The target was the C-terminal domain of the chromosomal replication initiator DnaA from an uncultured Caudovirales phage: MKSIFYKFYYTFKMRLPLEYYIMSNYEKNDSYSINVAKSVISQFDLKNRTRSQEVLMKRQYVMWFLRENTNLPLQKIGDLFGGFNHATIIWAINATNNSLKVKDKVFSYHTEEVKKMINQFINK

The starting binder was an antibody Fv: VH: EVQLVESGGGLVQPGGSLRLSCATSGFTIRTHHMSWVRQAPGKGLVWIGEVGRFSSAVNYTPSLKDQFTISRDNAKNTLYLQMNSLRAEDTAVYYCTRRPLLEPLPEEDKKSYWGQGTLVTVSS VL: DIQMTQSPSSLSASVGDRVTITCRASQDILDYLNWYQQKPGKAPKLLIYYADTLESGVPSRFSGSGSGTDFTFTISSLQPEDIATYYCQQRYGPVRTFGQGTKLEIK

Here is the predicted structure of the unmutated complex.
């Protein structure tokens, strides 16, 4: 058996929550995009709970990137940034969607470096 | 100009197998989410599955997961659908499609595209 | 899986009419909803994504609105070339699901 969690699922499948099994499979299947996000989070210190507009907008963009490019549940996305709650992730995703829809210049300016780093990974 | 061209459809007996191809041009298939969708005659659209950008991971409609396999050959810029244990209810037009992106990219890199479809008929 | 209930199943309207089609999700899907047009004998075409964003080249008479569970698709002034079946699709969950479709005909 590859993991104790999988063994428990096989033996007692009606006792394991479906969400738990689904989350494990998502992490395996999306490892490239998750690793890209982890590299960007580290490079720009995006776990930092500062009030800086730059850090906030960069963090929002990477949360949105994970939502668009992985099947991680929202809580799991928040965990990658040090434990942001579900509502914060929804707000980040919506704020990013709205900023991209109107081509907001302030958002574009502050997220340019993050986009360039992601594009470098994409083009490798 | 972006093009998606499905091929490999035709008549197949129940219990048979068939592999569909979606030849793509005008973009790099690895950098986009790619999906298969089918439509039985006179019926609605049914999503089969999607391979994520930068990933080999595929999400499937659960009822089709054991029967269908989606894969992507990035070197050939081609998406595949392997279909096994085919039944009469699998008779449909099969489409490949590219999901739109919201990122600030050139329009031809953001748009969705659909192929013309390929007909699969499962009949004795 | 997230179920999408589309209504009406069919609709007949005159040229110039305002046409409204609705789509309801079985759970909150934020704004992760697409609208597709499929003309007879053709592949589907994306009209609207993220509930309200028009795809490039789509005429402005088409619009979408809503968030959460209730979504609306509107044609402000129906044209003869708008004869088609219209589908909504949610993309919030890992399994993307379509509505049943709405067949639109001209009186």
């Amino acid at each position: 058996m590859k993991s104790i969690f999988y063994k428990f699922y096989y033996t007692f499948k009606m006792r394991l929550p479906l969400e738990y099994y689904i989350m494990s499979n998502y992490e395996k299947n999306d490892s490239y995009s998750i690793n890209v996000a982890k590299s960007v989070i580290s490079q720009f210190d995006l776990k930092n709970r500062t009030r800086s507009q730059e850090v906030l907008m960069k963090r929002q963009y990477v949360m949105w990137f994970l939502r668009e490019n992985t099947n991680l549940p929202l809580q799991k996305i928040g965990d990658l940034f040090g434990g942001f709650n579900h509502a914060t992730i929804i707000w980040a995703i919506n704020a990013t969607n709205n900023s991209l829809k109107v081509k907001d210049k302030v958002f574009s300016y502050h997220t340019e470096e993050v986009k360039k780093m992601i594009n470098q990974f994409i083009n490798k | 100009e972006v093009q998606l061209v499905e091929s490999g459809g035709g008549l197949v007996q129940p219990g048979g197998s068939l592999r569909l191809s979606c030849a793509t041009s005008g973009f790099t298939i690895r950098t986009h989410h790619m999906s298969w969708v089918r439509q039985a005659p006179g019926k609605g659209l049914v999503w089969i599955g999607e391979v994520g950008r930068f990933s080999s991971a595929v999400n499937y409609t659960p009822s089709l997961k054991d029967q269908f396999t989606i894969s992507r050959d990035n070197a050939k810029n081609t998406l595949y659908l392997q279909m096994n244990s085919l039944r009469a209810e699998d008779t449909a037009v099969y489409y490949c499609t590219r999901r739109p992106l919201l990122e600030p990219l050139p329009e031809e890199d953001k748009k969705s595209y659909w192929g013309q479809g390929t007909l699969v008929t499962v009949s004795s | 899986d997230i179920q999408m209930t589309q209504s009406p199943s069919s609709l007949s309207a005159s040229v110039g009419d305002r046409v409204t089609i609705t789509c309801r999700a079985s759970q909150d899907i934020l704004d992760y909803l697409n609208w597709y047009q499929q003309k007879p004998g053709k592949a589907p075409k994306l009209l609207i994504y993220y509930a309200d964003t028009l795809e490039s080249g789509v005429p402005s008479r088409f619009s979408g609105s809503g968030s959460g569970t209730d979504f609306t698709f509107t044609i402000s002034s129906l044209q003869p070339e708008d004869i088609a079946t219209y589908y909504c699709q949610q993309r919030y969950g890992p399994v993307r699901t379509f509505g049943q479709g709405t067949k639109l005909e001209i009186k």

The site was mostly helical, with nonpolar surfaces at Y32, W64, I90, I93 and I122 and charges at D30, E68, K101 and K115. Binder residues are marked heavy or light, all others belong to the target, and numbering is sequential along each chain. Each design was compared with the parent, the best design so far. All structures and effects on binding were computed, not measured.

Design 1 carried heavy G52R in CDR-H2, where the glycine had no lasting target contact. There was reason to expect much stronger binding, and this became the parent. The arginine formed a salt bridge with D30 and lay against T70 and N71, although heavy S55 and heavy A57 lost contacts with N29. A long, positive side chain probably reached a charge and a surface that glycine could not.

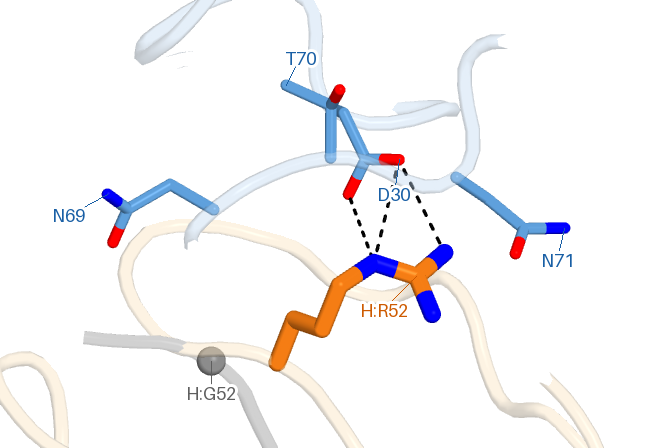
Heavy G52R, with the old residue gray, the new one orange, and target D30, N69, T70 and N71 blue. Only one of the repeated predictions is pictured each time, with dashes for its possible hydrogen bonds; the description keeps to bonds found in a majority of the models.

Design 2 made heavy A57M, replacing a CDR-H2 alanine that grazed N29 and D30. The prediction was a large loss for binding. Methionine rested against N29, but heavy R52 shifted its contacts, and heavy R30 and heavy S56 lost their links to E27. The extra bulk may have displaced the loop.

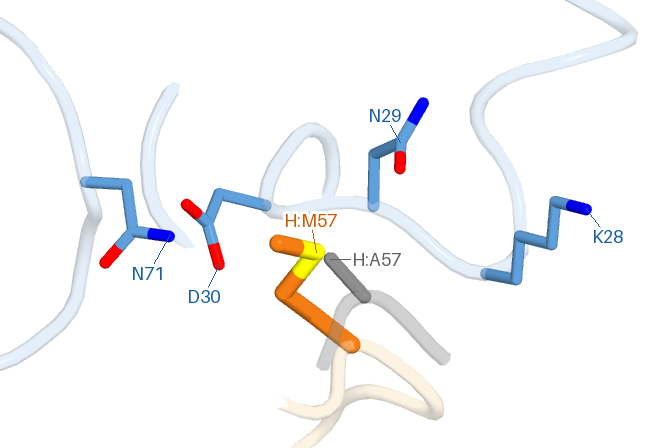
Heavy A57M beside target K28, N29, D30 and N71.

Design 3 combined heavy A57M/L102I, the latter replacing a CDR-H3 leucine that lay against W64 and L100. After these replacements, the binder was predicted to bind far more loosely. Isoleucine kept only W64, methionine again met N29, and heavy H33 lost its hydrogen bond to the E68 backbone. Since heavy A57M alone had fared badly, the isoleucine's share was unclear.

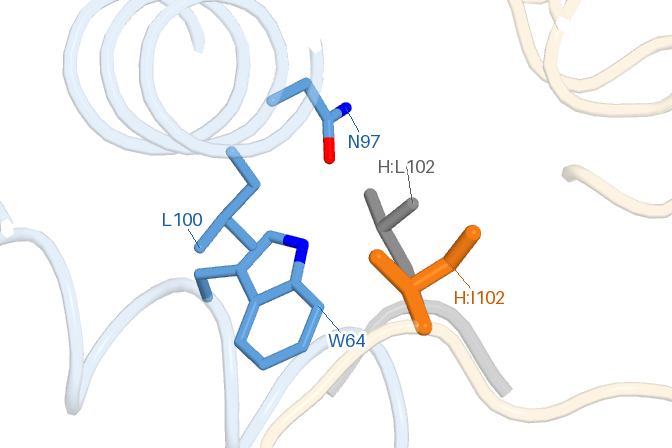
Heavy L102I beside target W64, N97 and L100.

Design 4 changed the same leucine, with its W64 and L100 contacts, through heavy L102P. The modelled hold on the target was looser. Proline retained W64, while heavy-chain links to E27 and D30 disappeared. Its constrained backbone may have altered how the heavy chain sat.

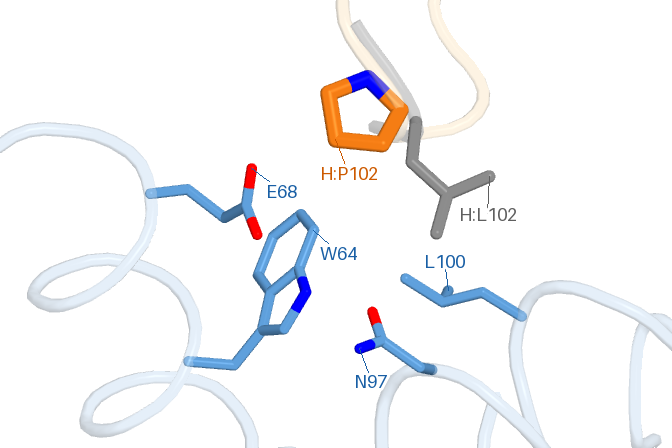
Heavy L102P beside target W64, E68, N97 and L100.

Design 5 introduced light G93S at a CDR-L3 glycine with no regular partner. Per the model, this probably impaired recognition. Serine only brushed R67, and the backbone hydrogen bond between heavy S56 and E27 was lost. Glycine's flexibility may have mattered, but the contacts gave no clear explanation.

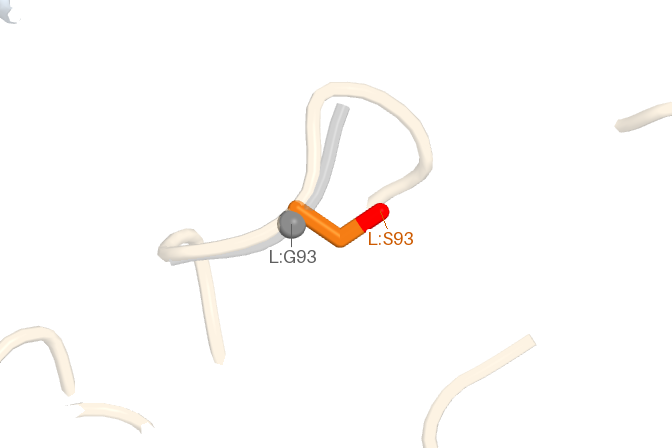
Light G93S, with no target residue near enough to draw.

Design 6 tried light L30T in CDR-L1, where leucine leaned on I90. It was a weaker predicted binder than the parent. Threonine merely skimmed I90 and N94, and neighbouring light D31 lost its hydrogen bond to N97. A shorter, more polar side chain probably covered this hydrophobic spot poorly.

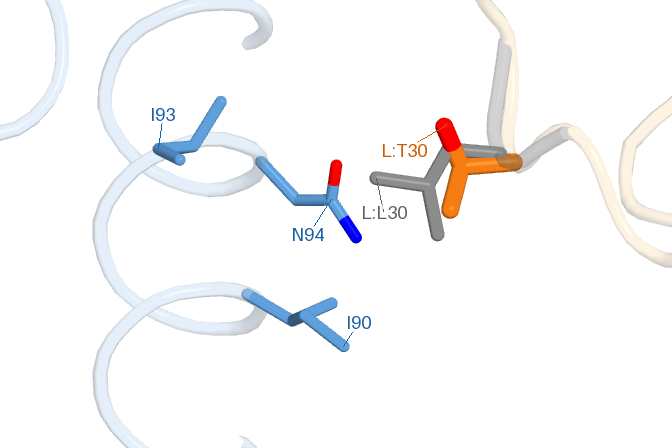
Light L30T beside target I90, I93 and N94.

Design 7 paired heavy L102P/E103S; both old residues touched W64, and the leucine also met L100. Much weaker binding was to be expected. Proline contacted W64 and E68, serine scarcely reached W64 and L100, and links to E27 and D30 again vanished. The loss exceeded that with proline alone, suggesting that serine added a cost in this setting.

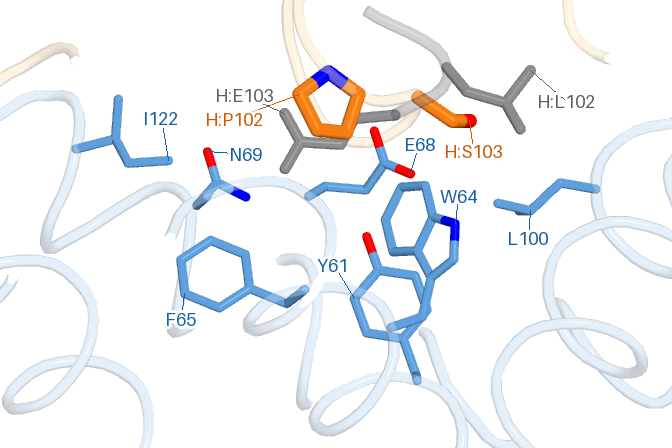
Heavy L102P/E103S among target residues including Y61, W64, E68 and L100.

Design 8 joined heavy E103D with light T53A. The glutamate had rested on W64, while the CDR-L2 threonine grazed K101. The computed result was a gain for binding, and both replacements entered the parent. Aspartate kept W64, packed against and hydrogen-bonded to Y61, and formed a salt bridge with K115; alanine still only grazed K101. The shorter acid seemed to place its charge better, although neither replacement was tested alone.

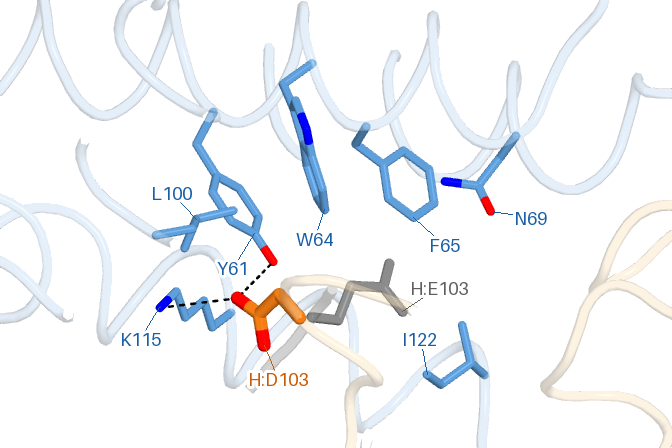
Heavy E103D among target residues including Y61, W64 and K115.

Design 9 carried heavy A57M/K110R. The alanine lightly touched N29 and D30, and the CDR-H3 lysine had no persistent contact. Afterwards the binder likely bound more loosely, according to the prediction. Methionine met N29 again, and arginine approached the positive K103. Crowding, charge repulsion or both could have been responsible.

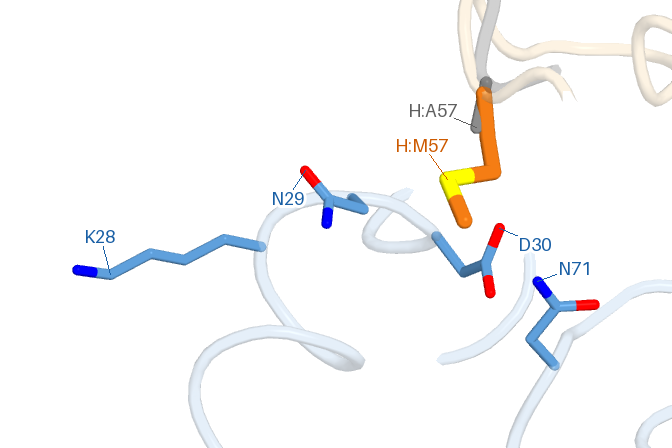
Heavy A57M with target K28, N29, D30 and N71.

Design 10 made heavy F54E/N59M in CDR-H2, where phenylalanine lay against target Y32 and I122 and asparagine hydrogen-bonded to N71. The predicted effect was a far looser hold. Both new residues kept those neighbours, but methionine lost the hydrogen bond. That loss, or a charge placed against a nonpolar patch, could explain the result.

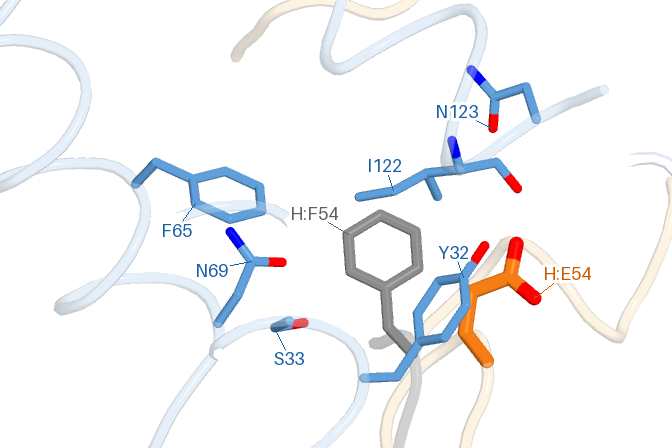
Heavy F54E among target residues including Y32, F65 and I122.

Design 11 combined heavy N59Q with light Y32F. The asparagine bonded to N71; the CDR-L1 tyrosine touched I93 and hydrogen-bonded to E68 and N97. In the model, recognition was probably greatly impaired. Glutamine hardly reached N71, and phenylalanine kept I93 but, lacking the hydroxyl, neither bond. Lost polar contacts at either position may have contributed.

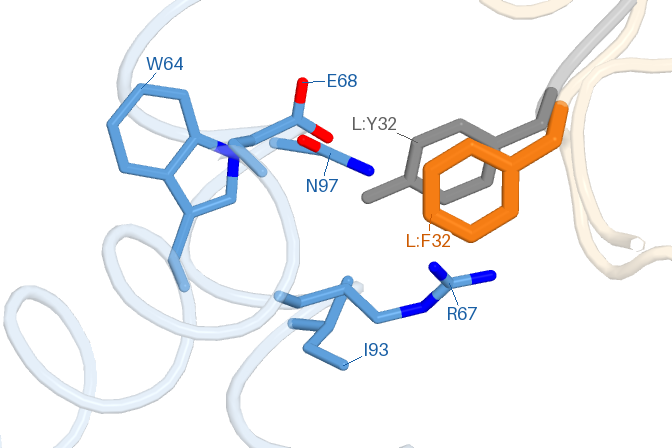
Light Y32F among target residues including E68, I93 and N97.

Design 12 introduced heavy F54Y/D103A. The phenylalanine contacted target Y32 and I122, and the aspartate engaged Y61, W64 and K115. This binder was predicted to be much weaker than the parent. Tyrosine preserved the ring's contacts, whereas alanine lost Y61 and K115 and only brushed W64. Removing the acid was the likelier cause, though it was not isolated.

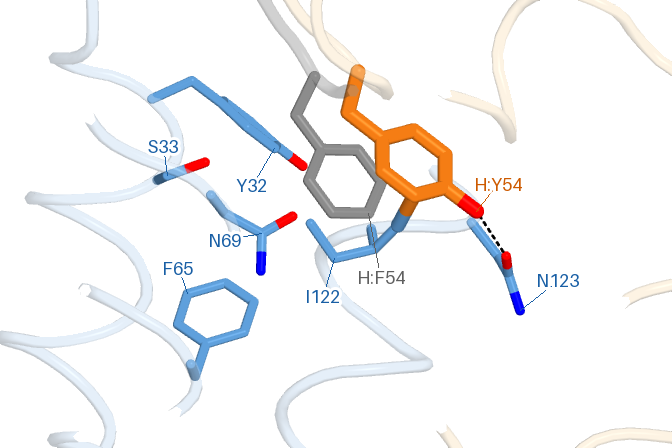
Heavy F54Y among target residues including Y32, F65 and I122.

Design 13 joined heavy L102I/K110R with light E55Q. In this parent the leucine touched W64, N97, L100 and K101, while the lysine and the CDR-L2 glutamate had no stable target partners. There were grounds to expect weaker binding. Isoleucine kept only W64, glutamine stayed out of contact, arginine neared K103, and heavy R99 lost its salt bridge with E68. Repulsion from K103 was again a possible cause.

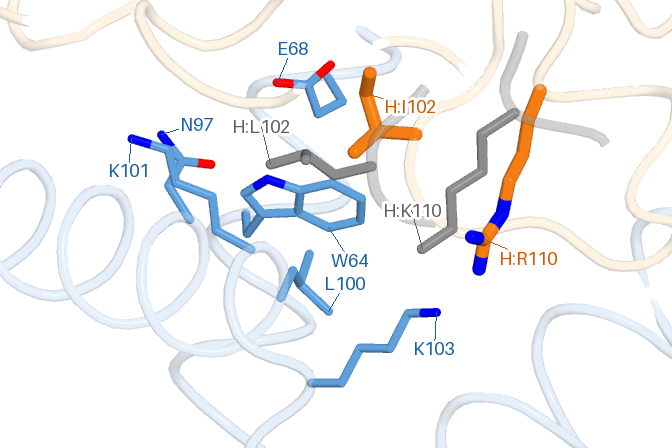
Heavy L102I/K110R among target residues including W64, E68 and K103.

Design 14 joined heavy S56N/L102I with light E55Q. The CDR-H2 serine shared a backbone hydrogen bond with E27, the leucine touched W64, N97, L100 and K101, and the glutamate had no steady partner. The prediction amounted to a gain for binding, and all three were kept. Isoleucine again met only W64, and neither amide held a target contact. Elsewhere, heavy R53 gained packing with I122, heavy D103 with K115, and light Y50 bonded to W64, while heavy H33 and light Y32 lost hydrogen bonds to E68. The contrast with design 13 pointed to adding heavy S56N or keeping heavy K110, but the contacts did not settle which.

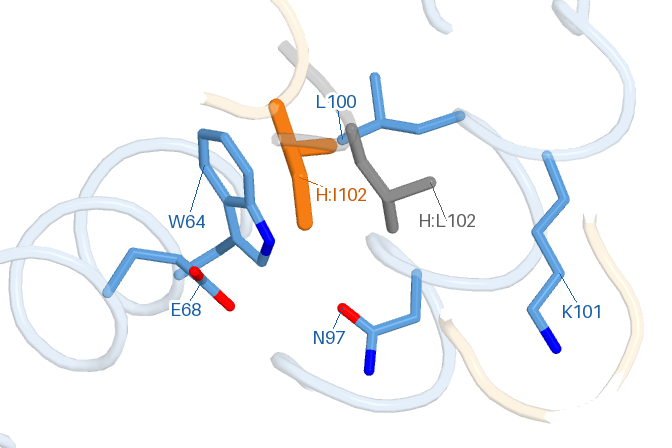
Heavy L102I beside target W64, E68, N97, L100 and K101.

Design 14 was the best overall, with far better predicted binding than the start. It carried heavy G52R/S56N/L102I/E103D and light T53A/E55Q: VH: EVQLVESGGGLVQPGGSLRLSCATSGFTIRTHHMSWVRQAPGKGLVWIGEVRRFSNAVNYTPSLKDQFTISRDNAKNTLYLQMNSLRAEDTAVYYCTRRPLIDPLPEEDKKSYWGQGTLVTVSS VL: DIQMTQSPSSLSASVGDRVTITCRASQDILDYLNWYQQKPGKAPKLLIYYADALQSGVPSRFSGSGSGTDFTFTISSLQPEDIATYYCQQRYGPVRTFGQGTKLEIK

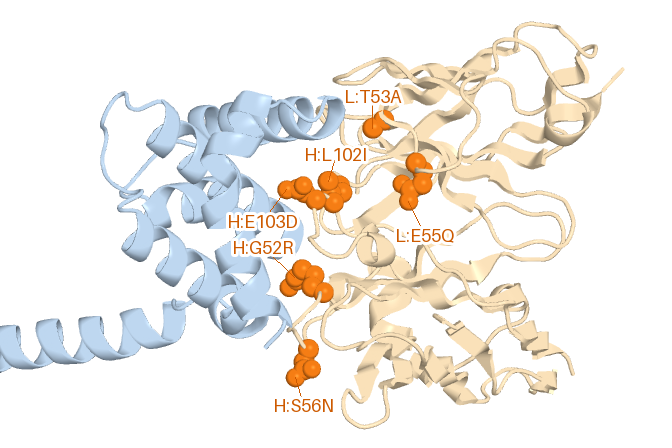
The final complex, with the target pale blue, the binder pale orange and side chains that differ from the start as orange spheres.

The predictions favored charges matched to the target: arginine at heavy 52 for D30, the only gain isolated to one replacement, and aspartate at heavy 103 for Y61 and K115. Light D31 and light D52 paired with K101, and light R91 with E68, though none was varied. The favored designs also kept phenylalanine at heavy 54 against target Y32 and I122, leucine at light 30 against I90, and leucine or isoleucine at heavy 102 against W64. Tyrosines at light 32 and light 50 supplied both packing and hydrogen bonds around N97.

The predictions disfavored methionine at heavy 57, proline at heavy 102, threonine at light 30 and serine at light 93. On the weaker evidence of combined replacements, they also argued against arginine at heavy 110, replacing heavy F54 or heavy N59, and removing the acid at heavy 103 or the hydroxyl at light 32.